Mutating a nanobody against a bacterial lipoyl-binding domain-containing protein

The target sequence: MSEQIELQTSGNMWKVLVKVGDTVTQGQDLFIMEVMKMEVPHQAGISGTVVEVNVKEGEEGLDAGMIAIVIE

The starting nanobody: QVQLQESGGGLVQAGGSLRLSCAASGSGSTTYIMGWYRQAPGKEREFVATINLEGNTAYADSVKGRFTISRDNAKNTVYLQMNSLKPEDTAVYYCAVVVLYNGSFSDLQEYWGQGTQVTVSS

Here is the predicted structure of the unmutated complex.
């Protein structure tokens, strides 16, 4: 089973909490975006292993719909 | 769908006060972030203040100490108390919200109000 974590809004990447190779559980925070000056976490929908991380801490001007993280 | 109802704008003398309100309505959603932006003629829209469900706030430096953001979760309404108003505060003030659907950070939507005019005369 695989999940692609898509950015839900445009915004800036405040923190990235995982790296390729990490094991994550369903509901675990993966990264935190800044939206309207507030923290908005994005969470794993499944348990698995992180196989892609396509965002970096501090990256600005990210677009909604971009695939940020892939879990397998 | 979320609908936003703004009120409280108007004309006020410098040094005066106004209170803006923005009520968010809609079913099946949680208004996670509520806030205010403003746009003066010939300028870009700028951040004023935001507040989240937990009560954490953020303010633009230009309004700190003069403006207070608050929310009433029972009414799903955000307020901006604007004190010690200056002519530089003259702008259209826009309510903005971020809603969660199904209680999930996987299902977010941004909504913006129509704007309400605040005019501060010297």
């Amino acid at each position: 089973m695989s999940e692609q974590i898509e950015l839900q809004t445009s915004g800036n990447m405040w923190k990235v909490l995982v790296k390729v190779g990490d094991t994550v559980t369903q509901g675990q925070d993966l990264f935190i975006m800044e939206v309207m000056k507030m923290e908005v976490p994005h969470q794993a929908g499944i348990s698995g292993t992180v196989v892609e991380v396509n965002v970096k801490e501090g990256e600005e001007g990210l677009d909604a719909g971009m695939i940020a993280i892939v879990i397998e | 769908q979320v609908q936003l109802q703004e009120s409280g704008g108007g004309l006020v003398q410098a040094g005066g006060s106004l209170r803006l309100s923005c009520a968010a309505s809609g079913s099946g959603s949680t208004t996670y972030i509520m806030g205010w932006y403003r746009q003066a003629p010939g300028k870009e829209r700028e951040f004023v203040a935001t507040i989240n469900l937990e009560g954490n706030t953020a303010y633009a430096d230009s309004v700190k100490g003069r403006f207070t953001i608050s929310r009433d979760n029972a009414k799903n309404t955000v307020y901006l108390q604007m004190n010690s108003l200056k002519p530089e505060d003259t702008a259209v003030y826009y309510c903005a919200v971020v809603v969660l659907y199904n209680g999930s950070f996987s299902d977010l939507q941004e909504y913006w109000g129509q704007g309400t005019q605040v005019t501060v005369s010297s």

The site centers on the target's Met36, Lys37 and Met38, extending to Val40 and Pro41 on a strand and Gln8 and Thr9 in a loop. The nanobody meets it with its three binding loops (CDRs) and some framework residues. Numbering is sequential along each chain, with no antibody scheme, and all mutations are in the nanobody. Structures and binding effects alike are computed, and none has been tested experimentally.

What does p.Ile33Val/p.Gly35Arg do in CDR1? Predicted affinity decreases sharply. Ile33 rests against the target's Met36 and Met38, Gly35 grazes Met36, and the mutant has no reliable placement. Valine shortens a hydrophobic contact while arginine adds bulk and charge beside it, and either could be responsible.

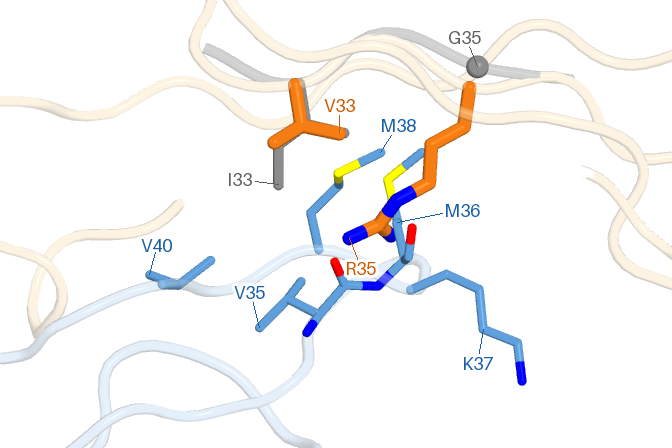
The p.Ile33Val/p.Gly35Arg mutant is laid onto the earlier pose near target Met36 and Met38, with old side chains gray, new ones orange and target residues blue. Here and below, any dashes link polar atoms that lie close in one sampled model; the description keeps to bonds found in a majority of the models.

How does p.Thr50Asp fare in CDR2? Computed binding goes down. Thr50 hydrogen-bonds to the backbone of target Met36 and lies against that residue, whereas the mutant's pose is uncertain. Aspartate probably suits this spot poorly because it normally cannot donate a hydrogen bond and its charge is costly to bury.

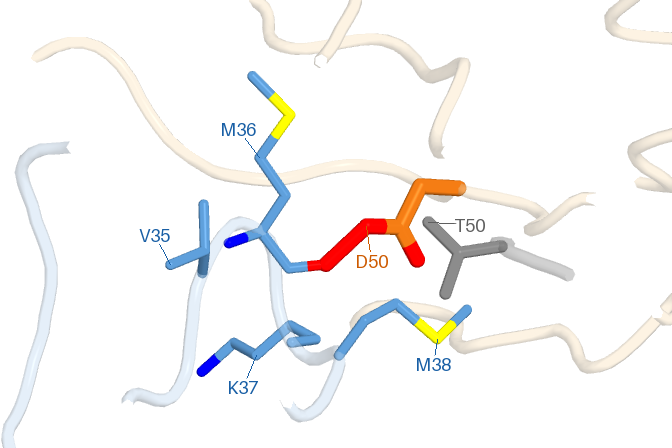
The p.Thr50Asp mutation is shown with target Val35 through Met38.

What about p.Thr50Val/p.Phe105Leu, in CDR2 and CDR3? The pair is computed to be unfavorable, with no dependable pose. Valine keeps threonine's shape but lacks its hydroxyl, and leucine replaces the ring that covers target Val40 and Pro41. Their effects cannot be separated.

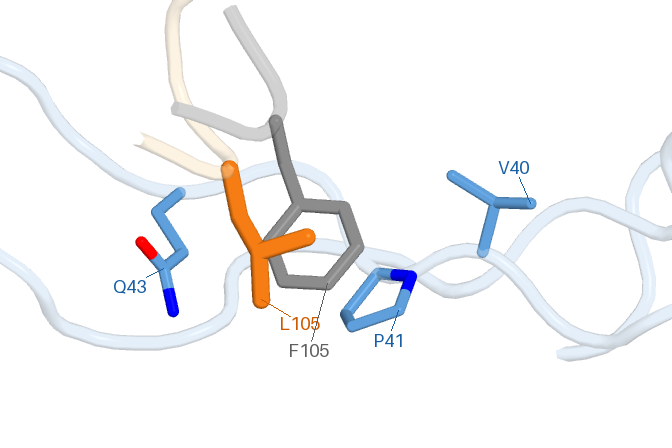
The p.Phe105Leu mutation appears beside target Val40, Pro41 and Gln43.

What follows from p.Thr50Leu/p.Leu108Ala? Predicted binding is greatly reduced, and the complex cannot be modelled with confidence. Position 50 again loses its hydroxyl, while alanine removes most of the CDR3 side chain touching target Gln8, Thr9 and Val40. Both losses may contribute.

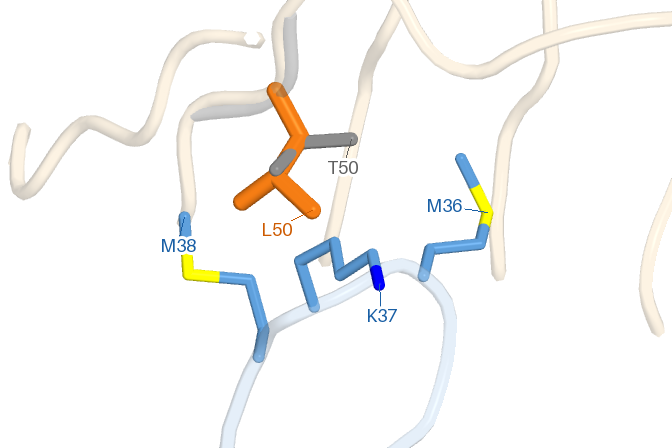
The p.Thr50Leu mutation is overlaid on the earlier pose near target Met36, Lys37 and Met38.

How does p.Ala58Tyr compare in CDR2? Predicted binding is essentially unchanged. Alanine only brushes the target's Lys37 and Met38. Tyrosine settles against Lys37, but the nanobody's Ser106 loses a backbone hydrogen bond to target Gln8, which may offset the gain. The starting nanobody remains the best design so far.

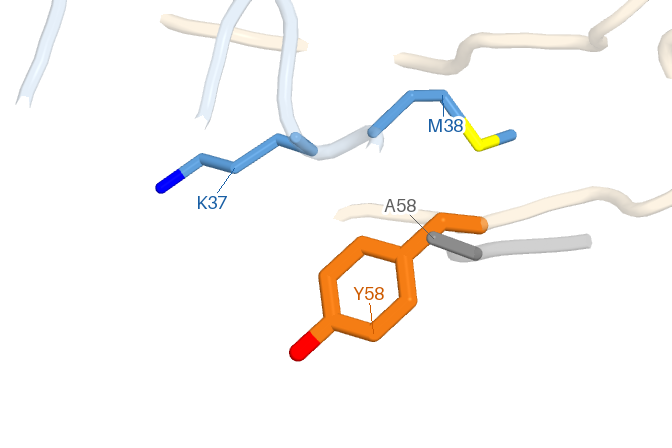
The p.Ala58Tyr mutation is drawn with target Lys37 and Met38.

What is the effect of p.Ile33Phe/p.Asp107Ile? The modelled interface deteriorates severely, leaving no trustworthy pose. A rigid ring may not fit where isoleucine meets the two target methionines. However, Asp107 in CDR3, which skims target Gln8, also loses its charge, so the cause is ambiguous.

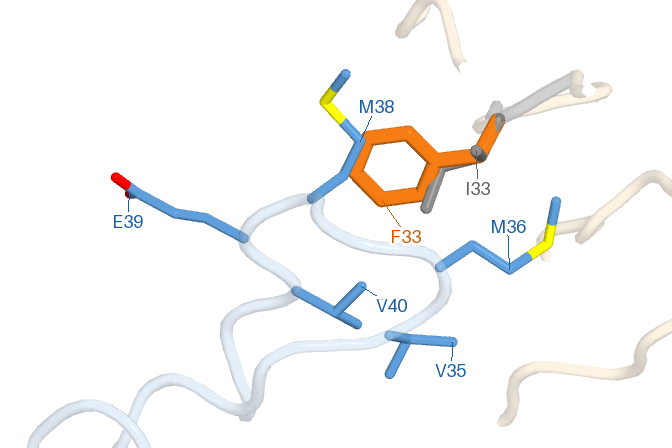
The p.Ile33Phe mutation is superimposed on the earlier pose near target Met36, Met38 and Val40.

What happens with p.Ile33Gly alone? Predicted affinity decreases, and the placement becomes uncertain. Glycine offers no side chain to target Met36 and Met38 and makes the backbone more flexible. This single mutation suggests that isoleucine's hydrophobic bulk helps seat the nanobody.

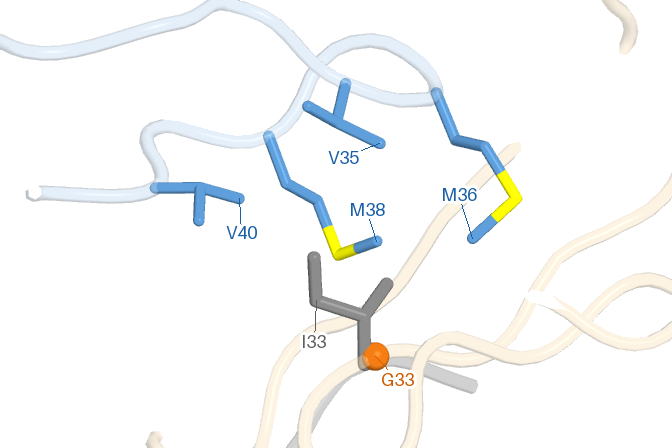
The p.Ile33Gly mutation is shown near target Met36 and Met38.

How does CDR3 respond to p.Val98Ile/p.Leu108Tyr? Computed binding goes down. Val98 touches target Met36, and Leu108 touches Gln8, Thr9 and Val40. Both replacements are larger, so crowding is plausible, but the mutant's pose is too uncertain to confirm it.

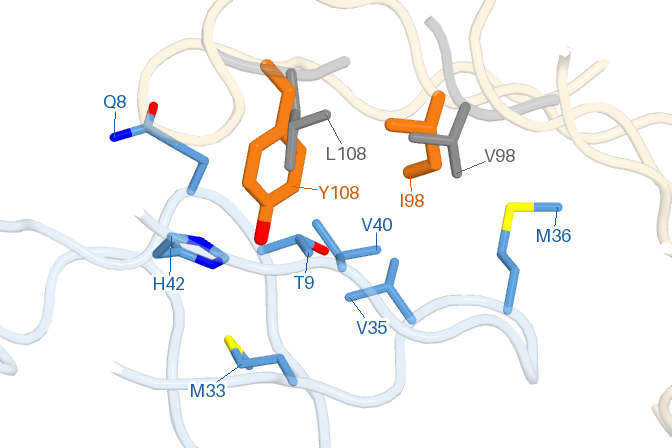
The p.Val98Ile/p.Leu108Tyr mutations appear among target Gln8, Thr9, Met36, Val40 and His42.

What comes of p.Ala58Asp/p.Gln109Trp, in CDR2 and CDR3? Predicted affinity increases. Asp58 has only marginal contact with target Lys37, though their charges are complementary. Gln109 had no lasting contact, whereas tryptophan lays its broad ring against target Gln8.

Nearby, the nanobody's Phe105 gains packing and a backbone-to-backbone hydrogen bond with Gln43, and Leu108 reaches His42. Ser106 and Leu108 lose their hold on Gln8, and Thr50 its packing against Met36. CDR3 seems to sit better overall, though neither mutation can be credited alone. Both are carried forward in the best design so far.

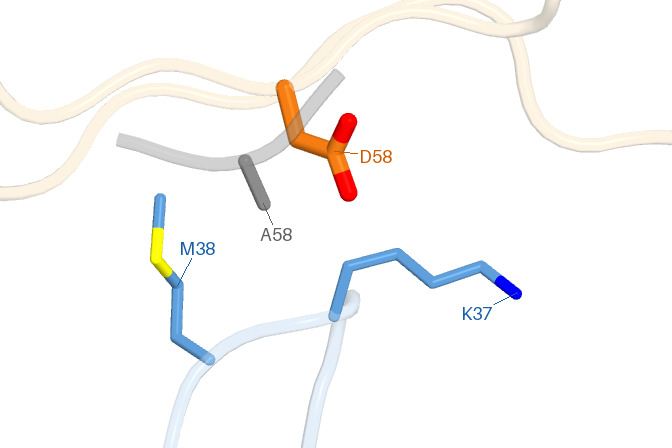
The p.Ala58Asp mutation is drawn beside target Lys37 and Met38.

On this background, what does p.Ala96Met/p.Phe105Gln do in CDR3? It is computed to be strongly unfavorable, and no convincing pose emerges. Methionine may crowd the spot where little Ala96 meets target Met36. Polar glutamine may also be a poor substitute for the ring against Val40, Pro41 and Gln43.

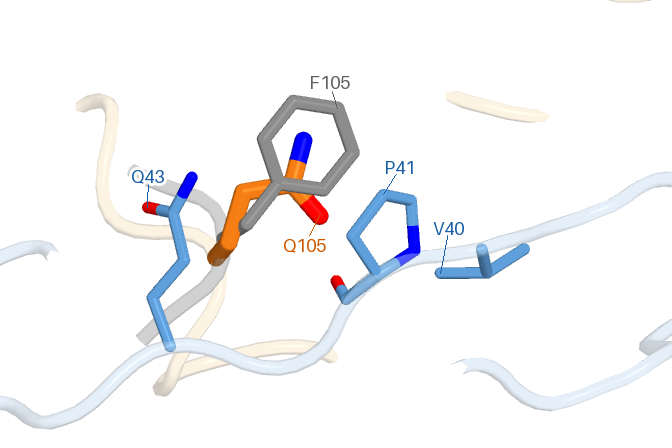
The p.Phe105Gln mutation is shown with target Val40, Pro41 and Gln43.

How does p.Asn56Asp/p.Glu110Gln turn out? Predicted binding is improved. Position 56 in CDR2 stays at the fringe of target Met38. In CDR3, Gln110 keeps glutamate's backbone pairing with target Gln8, its contact with Thr9 and its hydrogen bond to the Ser10 backbone, but drops a second bond to Ser10. These contacts do not explain the gain. Both mutations join the best design so far.

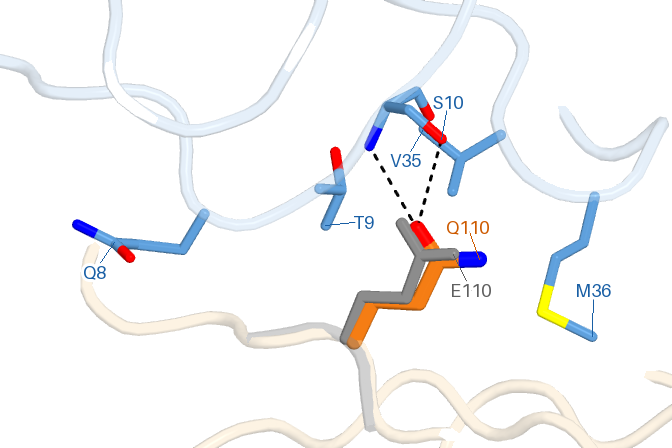
The p.Glu110Gln mutation appears alongside target Gln8, Thr9 and Ser10.

What difference does p.Thr30Ile make in CDR1? Computed binding stays about level. Neither side chain holds a contact with the target, so the extra hydrophobic surface presumably has nothing to cover. Threonine stays.

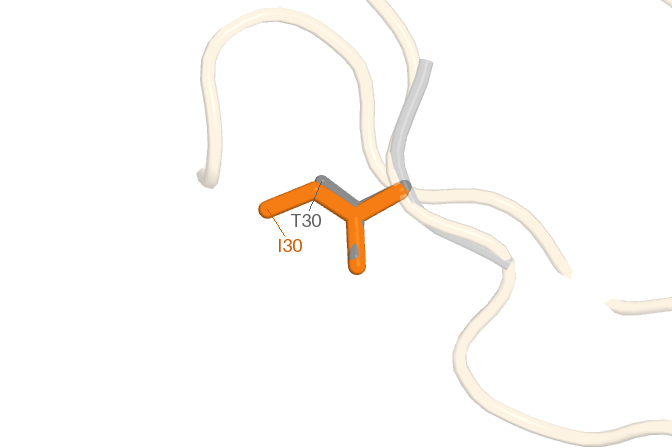
The p.Thr30Ile mutation has no target residue close enough to be drawn.

What results from p.Tyr32Trp/p.Ser106Lys, in CDR1 and CDR3? Predicted affinity decreases steeply, and the binding orientation is unresolved. Tyr32 only grazes target Val40, and Ser106 skirts Gln43, Ala44 and Gly45. Light contact need not mean spare room, and either larger residue might disturb the fit.

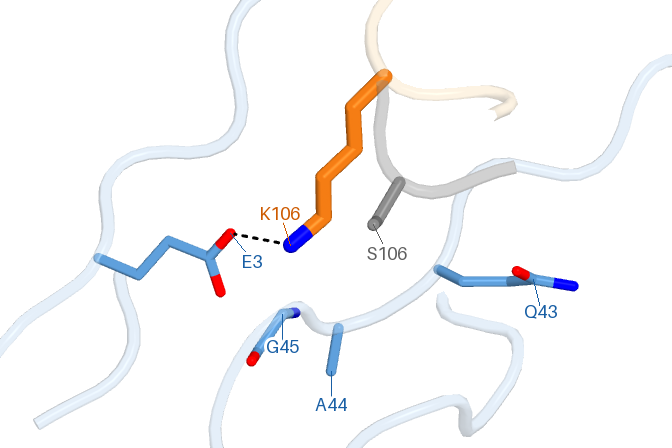
The p.Ser106Lys mutation is shown near target Glu3, Gln43, Ala44 and Gly45.

How does p.Val97Leu/p.Trp109Phe play out in CDR3? The modelled interface deteriorates markedly. Phenylalanine still lies against target Gln8, and Leu97, like valine, hardly reaches Met36. The neighboring Val98, however, loses its contact with Met36, suggesting that one or both mutations shift the loop.

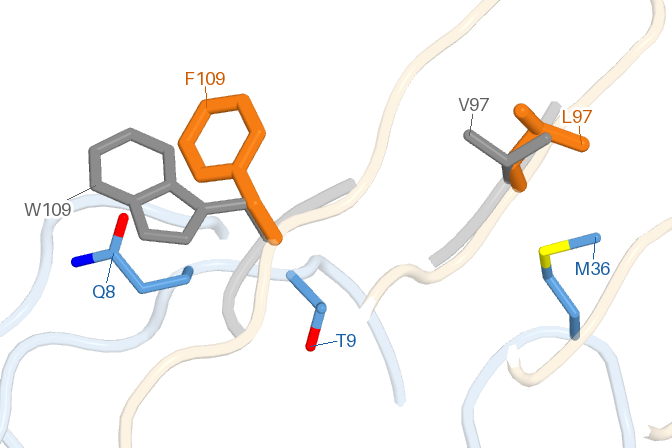
The p.Val97Leu/p.Trp109Phe mutations are drawn with target Gln8, Thr9 and Met36.

What about p.Asn52Gly/p.Phe105Asn, in CDR2 and CDR3? Computed binding goes down a long way. Gly52 nearly loses touch with target Met38. Asn105 hydrogen-bonds to the Pro41 backbone but gives up the ring's packing and the backbone bond to Gln43. The nanobody's Leu108 leaves His42, and Gln110 loses its backbone bonds with Gln8 and Ser10. New contacts from Tyr32 and Leu108 to Val40, and from Asp56 to Met38, apparently cannot compensate.

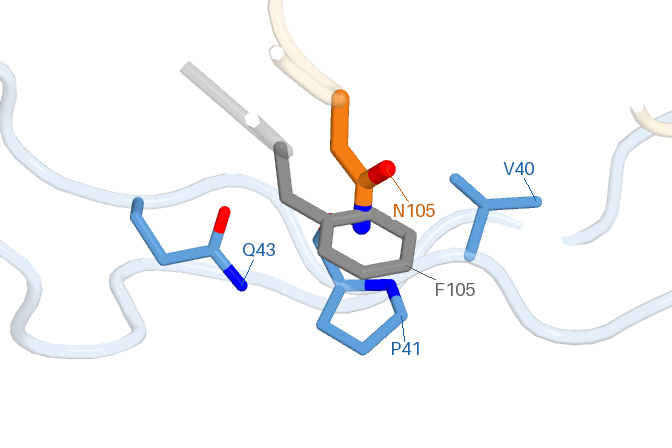
The p.Phe105Asn mutation appears beside target Val40, Pro41 and Gln43.

What does p.Leu108Val do in CDR3? Predicted affinity increases. Valine keeps leucine's contact with target His42, and the nanobody's Val98 now also reaches target Val35. A shorter, still hydrophobic side chain may let the loop settle closer. This mutant becomes the best design so far.

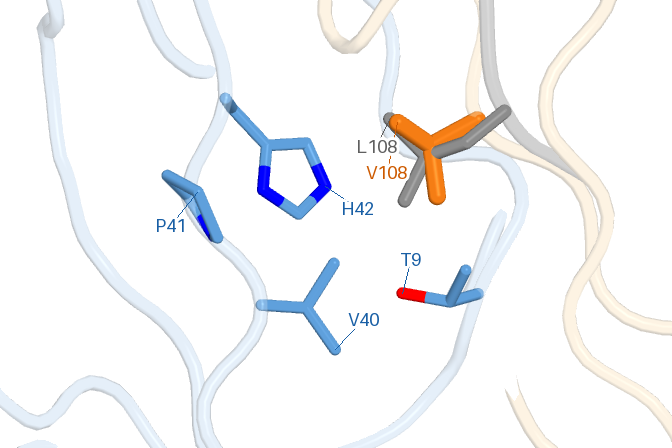
The p.Leu108Val mutation is shown among target Thr9, Val40, Pro41 and His42.

How does p.Ile33Glu/p.Phe105Val compare? Predicted binding is much reduced, with no credible pose. Glutamate puts a charge where isoleucine met target Met36 and Met38, and valine offers less surface to Val40, Pro41 and Gln43. Either could undermine the hydrophobic packing.

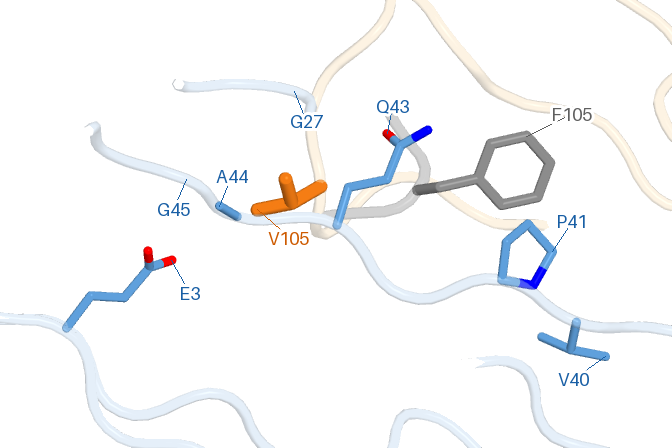
The p.Phe105Val mutation is drawn near target Val40, Pro41 and Gln43.

What is the effect of p.Thr50Glu in CDR2? It is computed to be highly unfavorable. Here threonine touches target Met38 and hydrogen-bonds to the Met36 backbone. Glutamate contacts Met36, Lys37 and Met38 but loses that bond. As with aspartate, a buried charge in place of the hydroxyl is the likely cost, despite the wider contact.

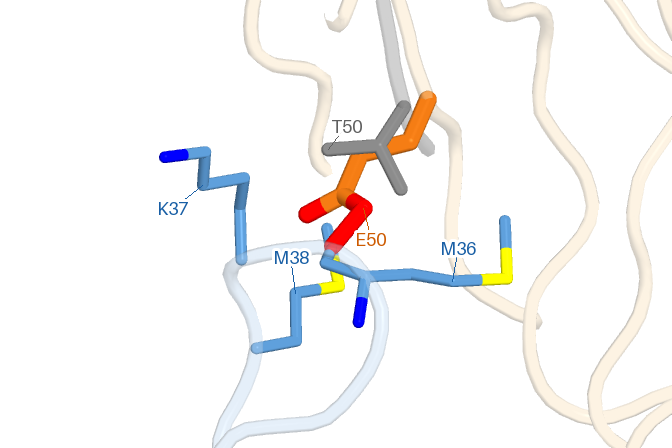
The p.Thr50Glu mutation is shown with target Met36, Lys37 and Met38.

The overall best design is p.Asn56Asp/p.Ala58Asp/p.Leu108Val/p.Gln109Trp/p.Glu110Gln, with a confidently modelled interface and far better predicted binding than the start.

Its sequence: QVQLQESGGGLVQAGGSLRLSCAASGSGSTTYIMGWYRQAPGKEREFVATINLEGDTDYADSVKGRFTISRDNAKNTVYLQMNSLKPEDTAVYYCAVVVLYNGSFSDVWQYWGQGTQVTVSS

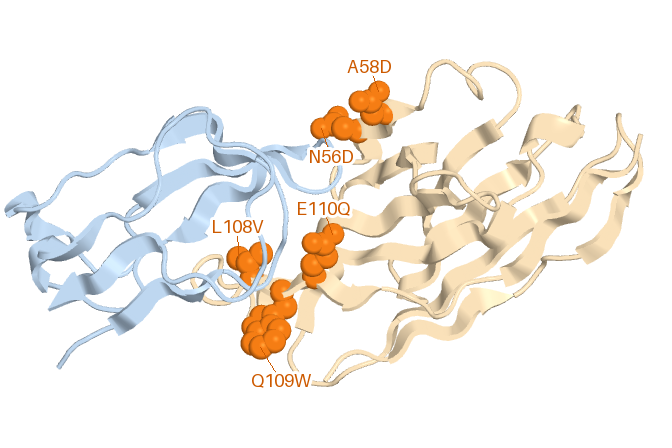
The final complex has the target in pale blue, the nanobody in pale orange and side chains that differ from the start as orange spheres.

For this target, the predictions favor a close, mostly hydrophobic fit around Met36 and Met38, supplied by the nanobody's Ile33, Tyr37, Asn52, Ala96 and Val98, with framework Phe47 against target Lys37. Position 50 appears to need a small, neutral hydrogen-bond donor for the Met36 backbone, since every replacement of threonine lowers predicted binding.

In CDR3, they favor an aromatic ring at 105 over target Val40, Pro41 and Gln43, although Phe105 is never mutated alone. Compact Val108 suits the spot by His42, Trp109 covers Gln8, and Gln110 hydrogen-bonds to Gln8 and Ser10. The benefits of Trp109, Gln110, Asp56 and Asp58 are seen only in pairs.

The predictions argue against acidic residues at 50 and against stripping the side chain from 33. Less certainly, they also disfavor charge or bulky rings at 33, smaller or polar residues at 105, and added bulk at 96 to 98.